Biochemist: The target is a DUF2255 family protein from Herbiconiux: MNGWTADELDAIGASEELEISTLRADGTAHRFVPIWVVGLDGALYIRSSHGPESGWFRRAASAPHVIVRAGGVQREVVLRVAAPSATDIDRAYRDKYAVIGAAWIGDLLSPLASSTTREIVPTA

The starting minibinder is: DEEDEDDEDDEREELVYRIFREASKKFGVERAQELFGGLDGSFYRYYYSYPIEELRRILEAILAA

Structure prediction before any mutation:
Amino acid sequence: MNGWTADELDAIGASEELEISTLRADGTAHRFVPIWVVGLDGALYIRSSHGPESGWFRRAASAPHVIVRAGGVQREVVLRVAAPSATDIDRAYRDKYAVIGAAWIGDLLSPLASSTTREIVPTA
Amino acid sequence: DEEDEDDEDDEREELVYRIFREASKKFGVERAQELFGGLDGSFYRYYYSYPIEELRRILEAILAA
Repeated sequence: MNGWTADELDAIGASEELEISTLRADGTAHRFVPIWVVGLDGALYIRSSHGPESGWFRRAASAPHVIVRAGGVQREVVLRVAAPSATDIDRAYRDKYAVIGAAWIGDLLSPLASSTTREIVPTA
Repeated sequence: DEEDEDDEDDEREELVYRIFREASKKFGVERAQELFGGLDGSFYRYYYSYPIEELRRILEAILAA
């Protein structure tokens, strides 16, 4: 698997939430945590609403192979630094989640959350 | 131990998300913010520091409403 299929991008992009699970040292998965996900130009991006001190993000920052599931899709992925600008990714979040309201999306658009932006890339 | 703290952190994140999500579904985004949001309307910043038992109780009340 060298990337997301078109069907996967459609299913995940249409899903309101993505669940993420970090892996323990023995390979077992932690509890899945619901987060938001956006698509941009054939790639998928995530952030921590709580910023870099979120438990799942701290674990993923040091061990970036994680499991995600959304829209009936489950994949092992690696997190990597996002190439698109924060402005472009902010726009994707607004486009997908504007119904939620500015105050609730505001945490995701904050400098702390923006600093946690990662691309998720399938590995298996 | 440390594994229990990680599980509790993950549950807290889930509960905070579910509080905002379920309140928004039941009452609409603006009304949920008035009823359950903090002063600036942020569910994350307002609830993240709550005891986990209180988060469970709040979610239960929203689901029952």

Structural biologist: All structures and binding changes here are computed predictions, not laboratory measurements.

Biochemist: On the binder's first helix, Phe20 rests against target Trp36 and Trp104. Would you expect Phe20→Gln to loosen the hold?

Structural biologist: No, the predicted hold tightens, making this candidate the parent. Gln20 touches only Trp104, while binder Ser24 and Phe43 gain hydrogen bonds to target Trp104 and Asp107. Removing the ring may let its neighbors settle closer.

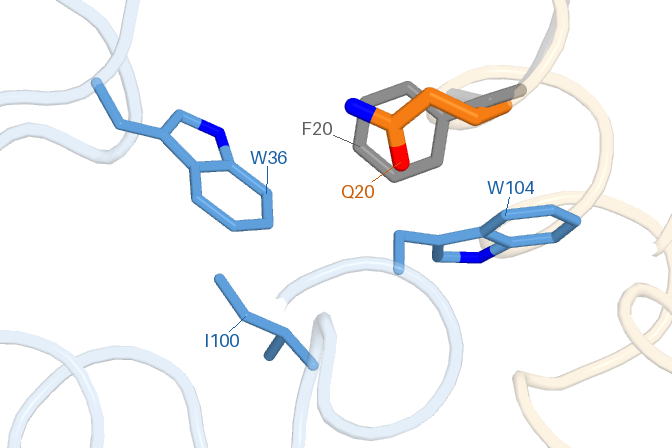
Phe20→Gln near target Trp36 and Trp104, with the old side chain gray, the new orange and target residues blue. Only one of the repeated predictions is pictured each time, with dashes for its possible hydrogen bonds; the text follows the consensus of the predictions, so the two can differ.

Biochemist: Binder Glu13 hydrogen-bonds to target Ser54 and Trp56, Tyr17 to Glu17, and Ser24 to Trp104. Does Glu13→Asp/Tyr17→Phe/Ser24→Arg help or harm?

Structural biologist: It helps predicted binding and is carried forward. Asp13 touches target Val33. Phe17 loses the hydrogen bond but still covers target Glu17, Pro34, Ile35 and Trp36. Arg24 pairs with target Glu16 and lies against Ile100 and Trp104. Their contributions can't be separated.

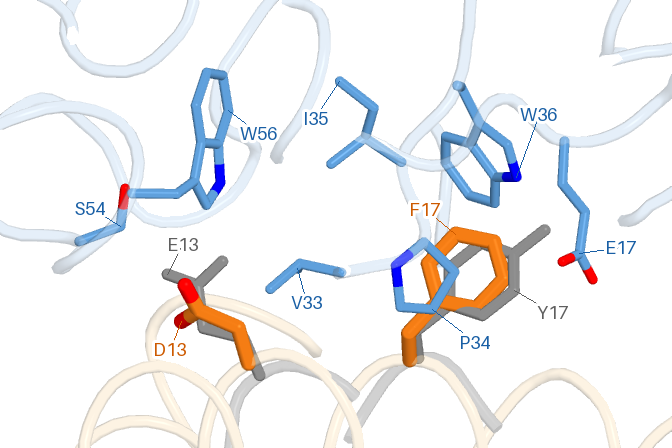
Tyr17→Phe and Glu13→Asp near target Val33, Pro34 and Trp36.

Biochemist: If that arginine's three contacts were tested with Arg24→Phe, would binding suffer?

Structural biologist: Yes, predicted binding suffers. Phenylalanine keeps only target Ile100. Arginine probably fits because it offers both a greasy stalk and a charged tip.

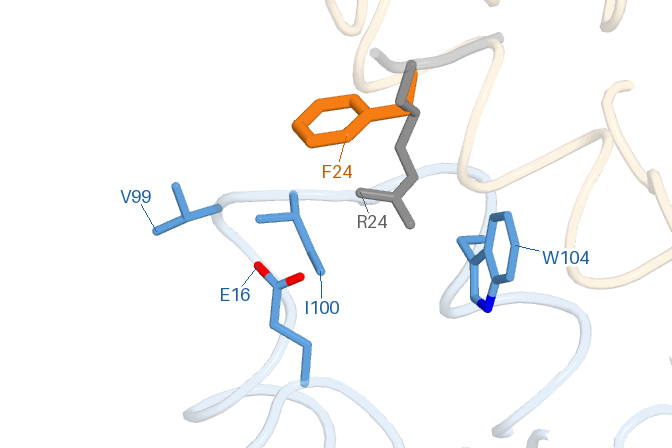
Arg24→Phe near target Glu16, Ile100 and Trp104.

Biochemist: Binder Asp1 has no stable partner, and Val29, in the second helix, touches target Ile100. Does Asp1→Ser/Val29→Pro weaken or strengthen the grip?

Structural biologist: It strengthens the modelled grip, giving a new parent. Pro29 keeps Ile100 and adds a backbone hydrogen bond to target Trp104, while Ser1 stays free. Proline may steady the helix's start, though it isn't tested alone.

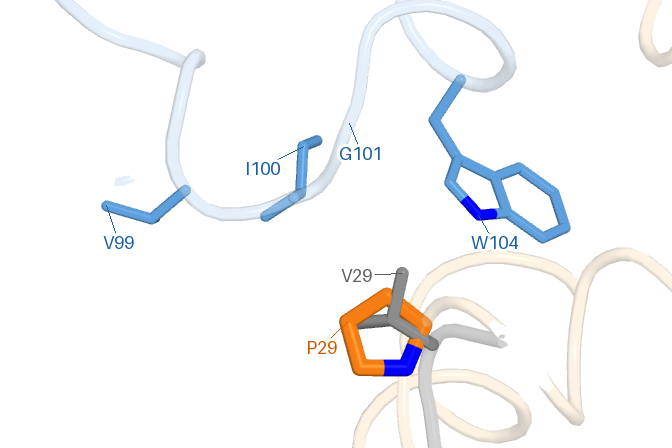
Val29→Pro near target Ile100 and Trp104.

Biochemist: Binder Asp13 now grazes target Val33, Phe17 covers the Pro34 patch, and Gln20 and Phe43 touch Trp104. Would Asp13→Glu/Phe17→Pro/Gln20→Pro/Phe43→Tyr loosen the hold?

Structural biologist: Yes, the predicted hold loosens greatly. Glu13 gains contacts, but Pro17 retains only target Pro34, and Tyr43 loses a backbone bond to Asp107. Two mid-helix prolines, unable to donate backbone hydrogen bonds, probably distort the binder.

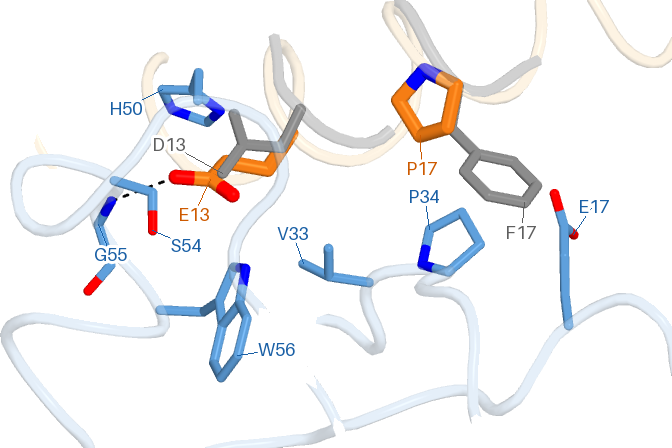
Asp13→Glu and Phe17→Pro near target Val33, Pro34 and Trp56.

Biochemist: Binder Glu5 is free, while Tyr44, in the third helix, meets target Ser49, His50 and Asp107. Does Glu5→Arg/Tyr44→Val help or harm?

Structural biologist: Neither, in the prediction, so the parent stays. Arg5 is free too, and Val44 keeps all three partners, suggesting the ring is dispensable.

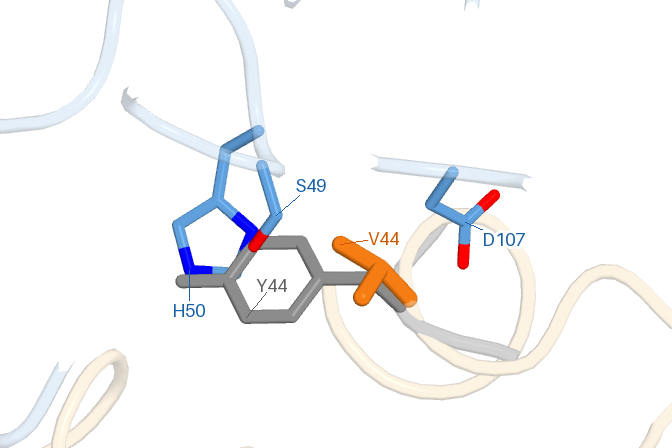
Tyr44→Val near target Ser49, His50 and Asp107.

Biochemist: Binder Gln33 lies against target Ala103 and Trp104. Would binding suffer with Gln33→Ala?

Structural biologist: No, it is predicted to hold steady. Alanine still reaches Trp104, and the lost Ala103 contact seems to matter little.

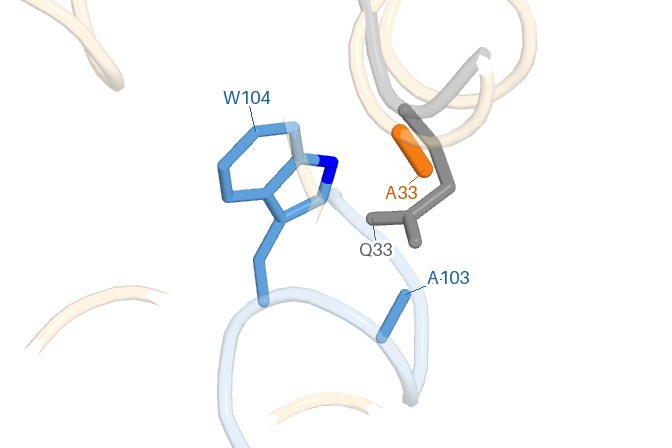
Gln33→Ala near target Ala103 and Trp104.

Biochemist: Take that glutamine along with Phe17, on the target's Pro34 patch. Does Phe17→Trp/Gln33→Met weaken or strengthen the grip?

Structural biologist: The computed grip is essentially unchanged. Trp17 misses target Trp36 but covers Glu17, Pro34 and Ile35, and Met33 keeps glutamine's partners. Another aromatic apparently serves at 17.

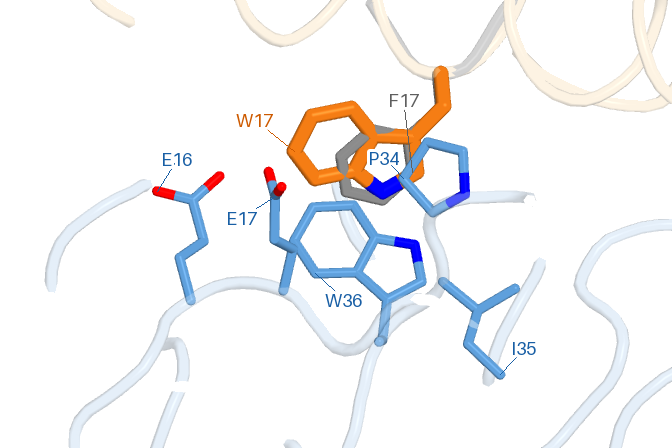
Phe17→Trp near target Glu17, Pro34, Ile35 and Trp36.

Biochemist: Binder Lys25 has no lasting target contact. Would you expect Lys25→Arg to loosen the hold?

Structural biologist: No, the predicted hold is unchanged. Arginine keeps the charge and finds no partner either.

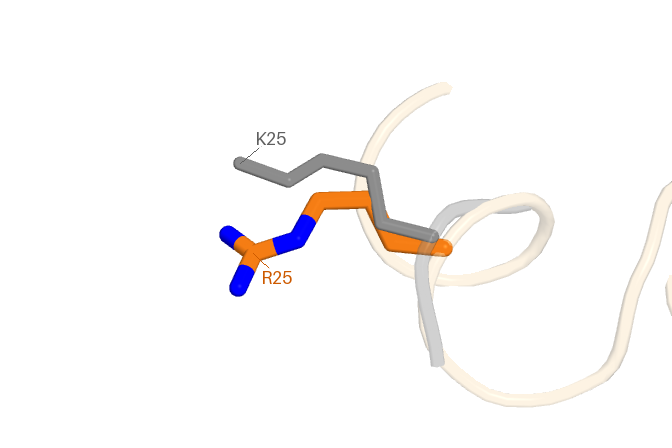
Lys25→Arg, with no target residue close enough to draw.

Biochemist: Binder Glu5 is free, Asp7 pairs with target Arg31, and Ser42, in a loop, hydrogen-bonds to Asp107. Does Glu5→Arg/Asp7→Glu/Ser42→Arg help or harm?

Structural biologist: Neither, by prediction. Glu7 preserves the salt bridge, Arg42 only brushes target Asp107, and Arg5 approaches the like-charged Arg58. Either acid seems adequate at 7.

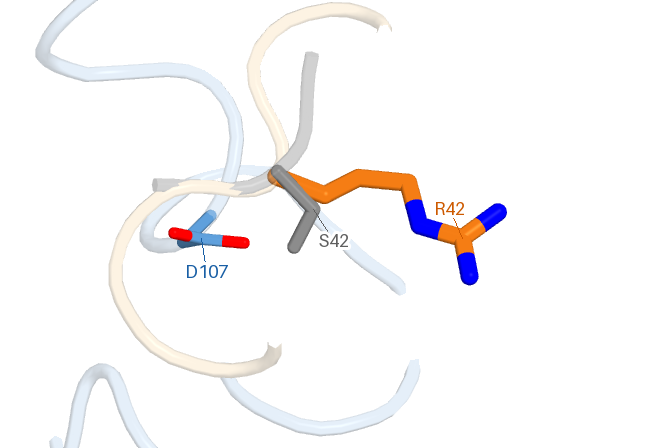
Ser42→Arg near target Asp107.

Biochemist: Binder Phe17 covers the target's Pro34 patch, Ala32 touches Trp104, and Tyr48 touches His50. Would binding suffer with Phe17→Val/Ala32→Asn/Tyr48→Glu?

Structural biologist: Yes, predicted binding suffers badly. Val17 loses target Ile35 and Trp36, Glu48 hardly reaches His50, and Asn32 stays on Trp104. Valine may be too small for the patch, but the blame could be shared.

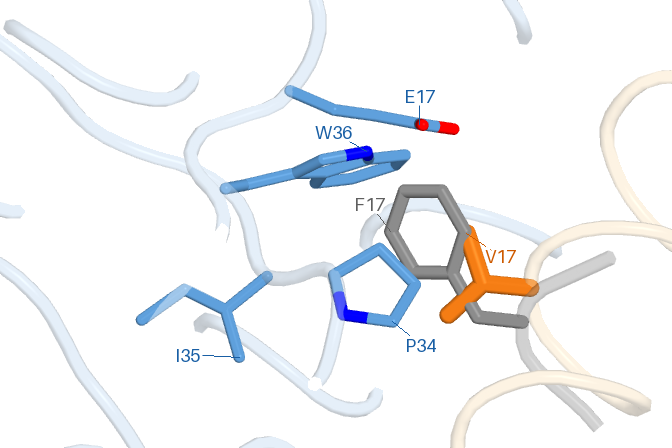
Phe17→Val near target Pro34, Ile35 and Trp36.

Biochemist: Binder Asp10 and Glu14 form salt bridges with target Arg59 and Arg31 respectively, Glu11 touches Arg31, and Ala32 touches Trp104. Does Asp10→Arg/Glu11→Trp/Glu14→Asn/Ala32→Met weaken or strengthen the grip?

Structural biologist: It weakens the predicted grip drastically. No reliable binding arrangement emerges, so new contacts can't be read. Removing three acids and adding a positive charge opposite arginines is a plausible cause.

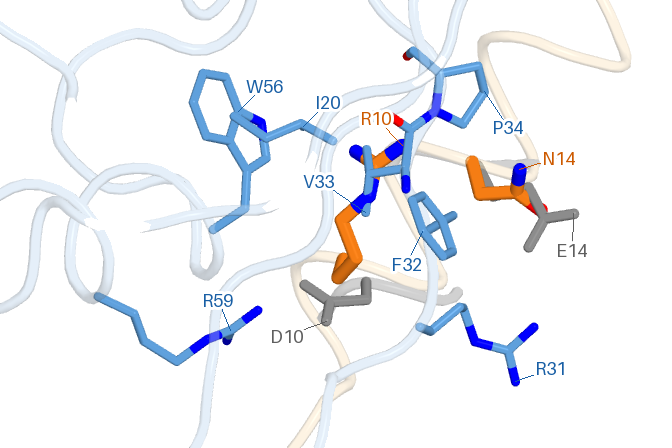
Asp10→Arg and Glu14→Asn, overlaid on the parent's pose near target Arg31 and Arg59.

Biochemist: Binder Asp6 touches target His30 and pairs with Arg59, while Tyr44 meets Ser49, His50 and Asp107. Would Asp6→Glu/Tyr44→Arg loosen the hold?

Structural biologist: Yes, the modelled hold loosens. Arg44 gains a salt bridge to target Asp107, but Glu6 loses Arg59. Side-chain length may matter at 6, though either substitution could be responsible.

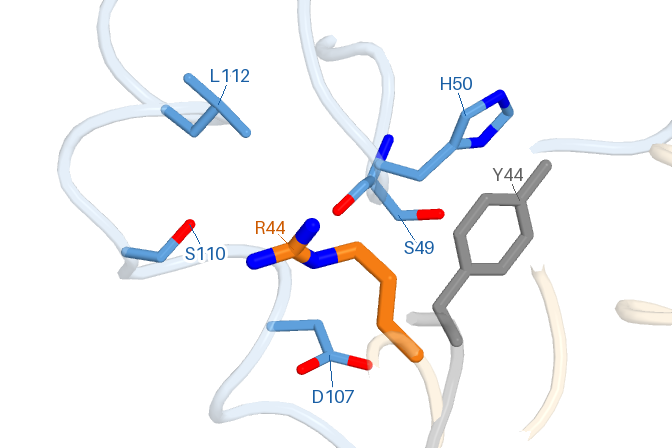
Tyr44→Arg near target Ser49, His50 and Asp107.

Biochemist: Binder Arg21 pairs with target Glu17, and Arg45 skims Asp107. Does Arg21→Lys/Arg45→Leu help or harm?

Structural biologist: Neither, as modelled. Lysine keeps the salt bridge, so positive charge may suffice. Leu45 reaches target His50 and Leu112 without evident benefit.

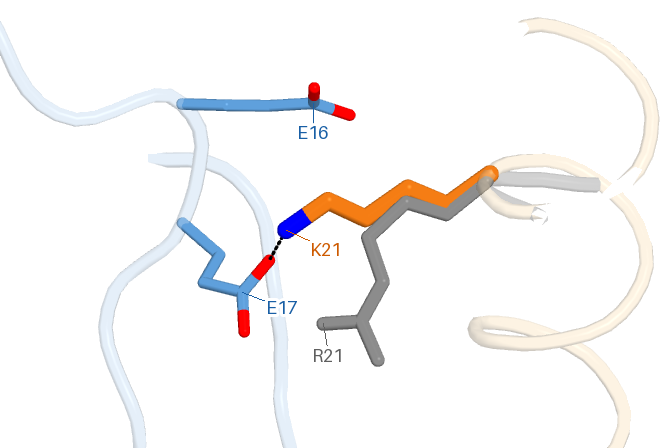
Arg21→Lys near target Glu16 and Glu17.

Biochemist: Binder Asp9 pairs with target Arg58, and Gln20 touches Trp104. Would binding suffer with Asp9→Gly/Gln20→Ser?

Structural biologist: Yes, it is expected to suffer. Ser20 still touches Trp104, but the Arg58 bridge disappears, as does binder Asp7's to target Arg31. Glycine's flexibility may also destabilize the helix.

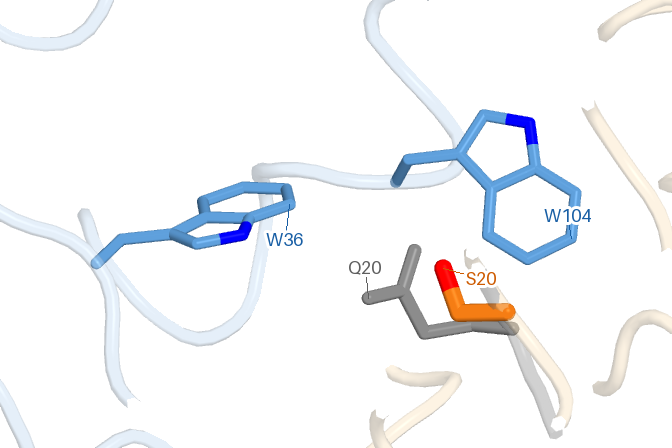
Gln20→Ser near target Trp36 and Trp104.

Biochemist: Binder Asp6, Asp7 and Arg24 pair with target Arg59, Arg31 and Glu16 respectively, and Ala32 touches Trp104. Does Asp6→Thr/Asp7→Asn/Arg24→Gly/Ala32→Leu weaken or strengthen the grip?

Structural biologist: It weakens the computed grip. All three salt bridges vanish, and Leu32 loses Trp104. New polar contacts elsewhere apparently don't compensate.

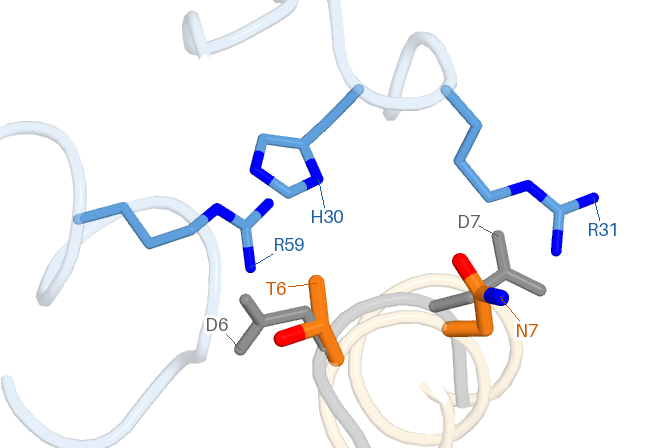
Asp6→Thr and Asp7→Asn near target His30, Arg31 and Arg59.

Biochemist: With binder Phe17 on the target's Pro34 patch and Tyr48 against His50, would Phe17→Ile/Tyr48→Arg loosen the hold?

Structural biologist: Yes, the predicted hold loosens, although Arg48 hydrogen-bonds to His50. Ile17 misses target Trp36, but so did tryptophan, without penalty. A flat ring may be what matters, though Arg48 confounds the comparison.

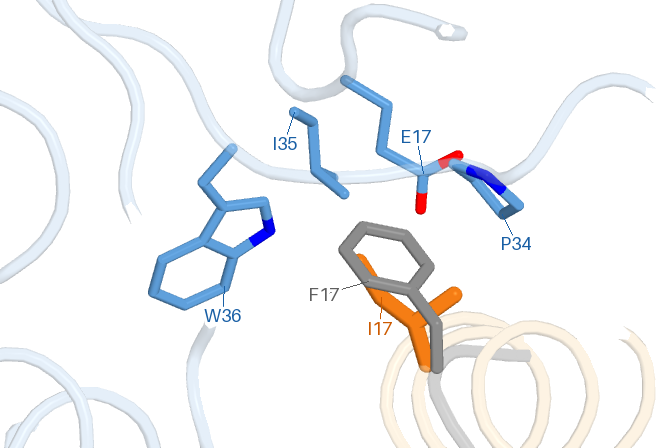
Phe17→Ile near target Pro34, Ile35 and Trp36.

Biochemist: Binder Glu11 leans on target Arg31. Does Glu11→Gln help or harm?

Structural biologist: Neither, according to the prediction. Glutamine keeps the contact, so this particular charge seems unnecessary.

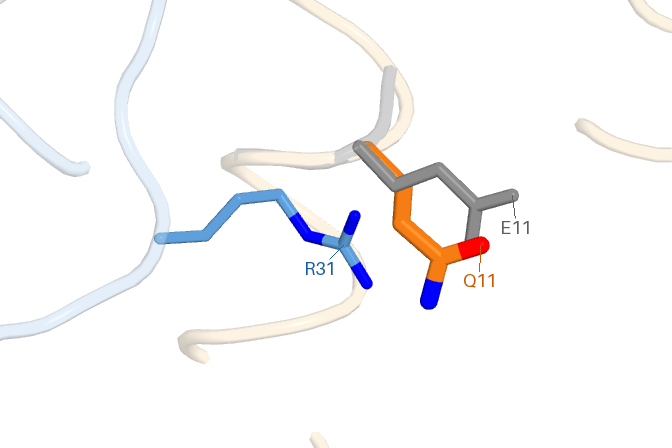
Glu11→Gln near target Arg31.

Biochemist: Binder Lys25 and the loop residue Gly38 lack stable partners, Gln33 touches target Ala103 and Trp104, and Ser42 bonds to Asp107. Would binding suffer with Lys25→Arg/Gln33→Ala/Gly38→Val/Ser42→Arg?

Structural biologist: No, predicted binding improves, and the candidate is kept. Val38 joins Ala33 against target Trp104, Arg25 now pairs with Glu16, and Arg42 only grazes Asp107. The other three substitutions appeared in neutral candidates, which points toward valine's hydrophobic contact, but they could act together.

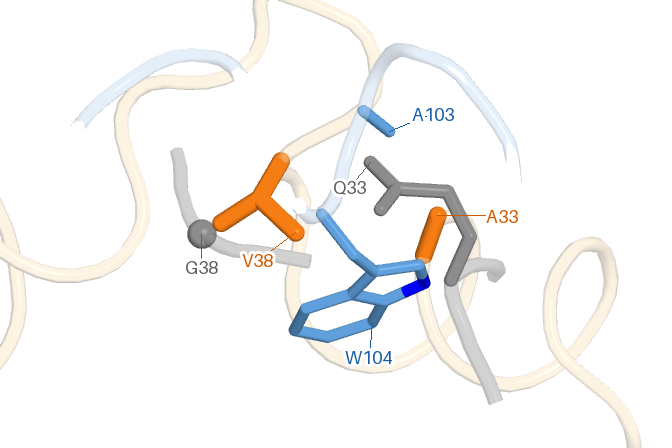
Gln33→Ala and Gly38→Val near target Ala103 and Trp104.

Biochemist: Which design is best overall?

Structural biologist: That last one, predicted to bind far better than the start, with a confidently modelled interface: SEEDEDDEDDERDELVFRIQREARRKFGPERAAELFGVLDGRFYRYYYSYPIEELRRILEAILAA

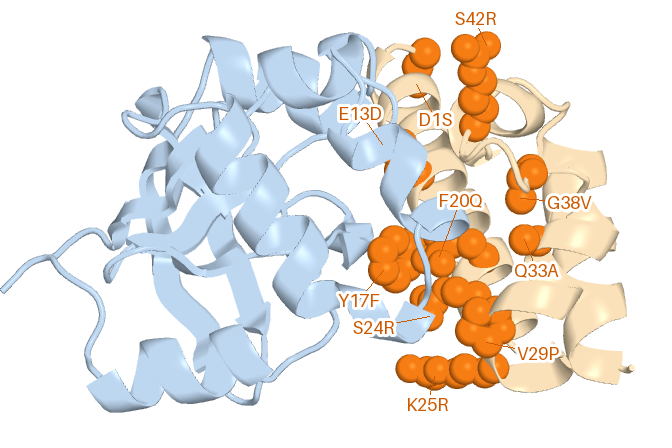
The final complex, target pale blue and binder pale orange, with side chains differing from the start as orange spheres.

Biochemist: What does this target want from a binder?

Structural biologist: The predictions favor acids at binder positions 6, 7, 9, 10 and 14, facing target Arg31, Arg58 and Arg59. Further along that helix, they favor an aromatic at 17 over target Pro34, a positive charge at 21 for target Glu17, and arginine at 24, spanning target Glu16, Ile100 and Trp104.

Around target Trp104, they favor glutamine over phenylalanine at 20, and the best design adds Pro29, Ala32, Ala33, Val38 and Phe43. Binder backbone at 41, 43 and 44 holds target Asp107, while side chains at 11, 33 and 45 seem tolerant.

They disfavor phenylalanine at 24 and, on the evidence of combined substitutions, stripping the acidic face, putting proline or glycine inside the first helix, or losing the ring at 17.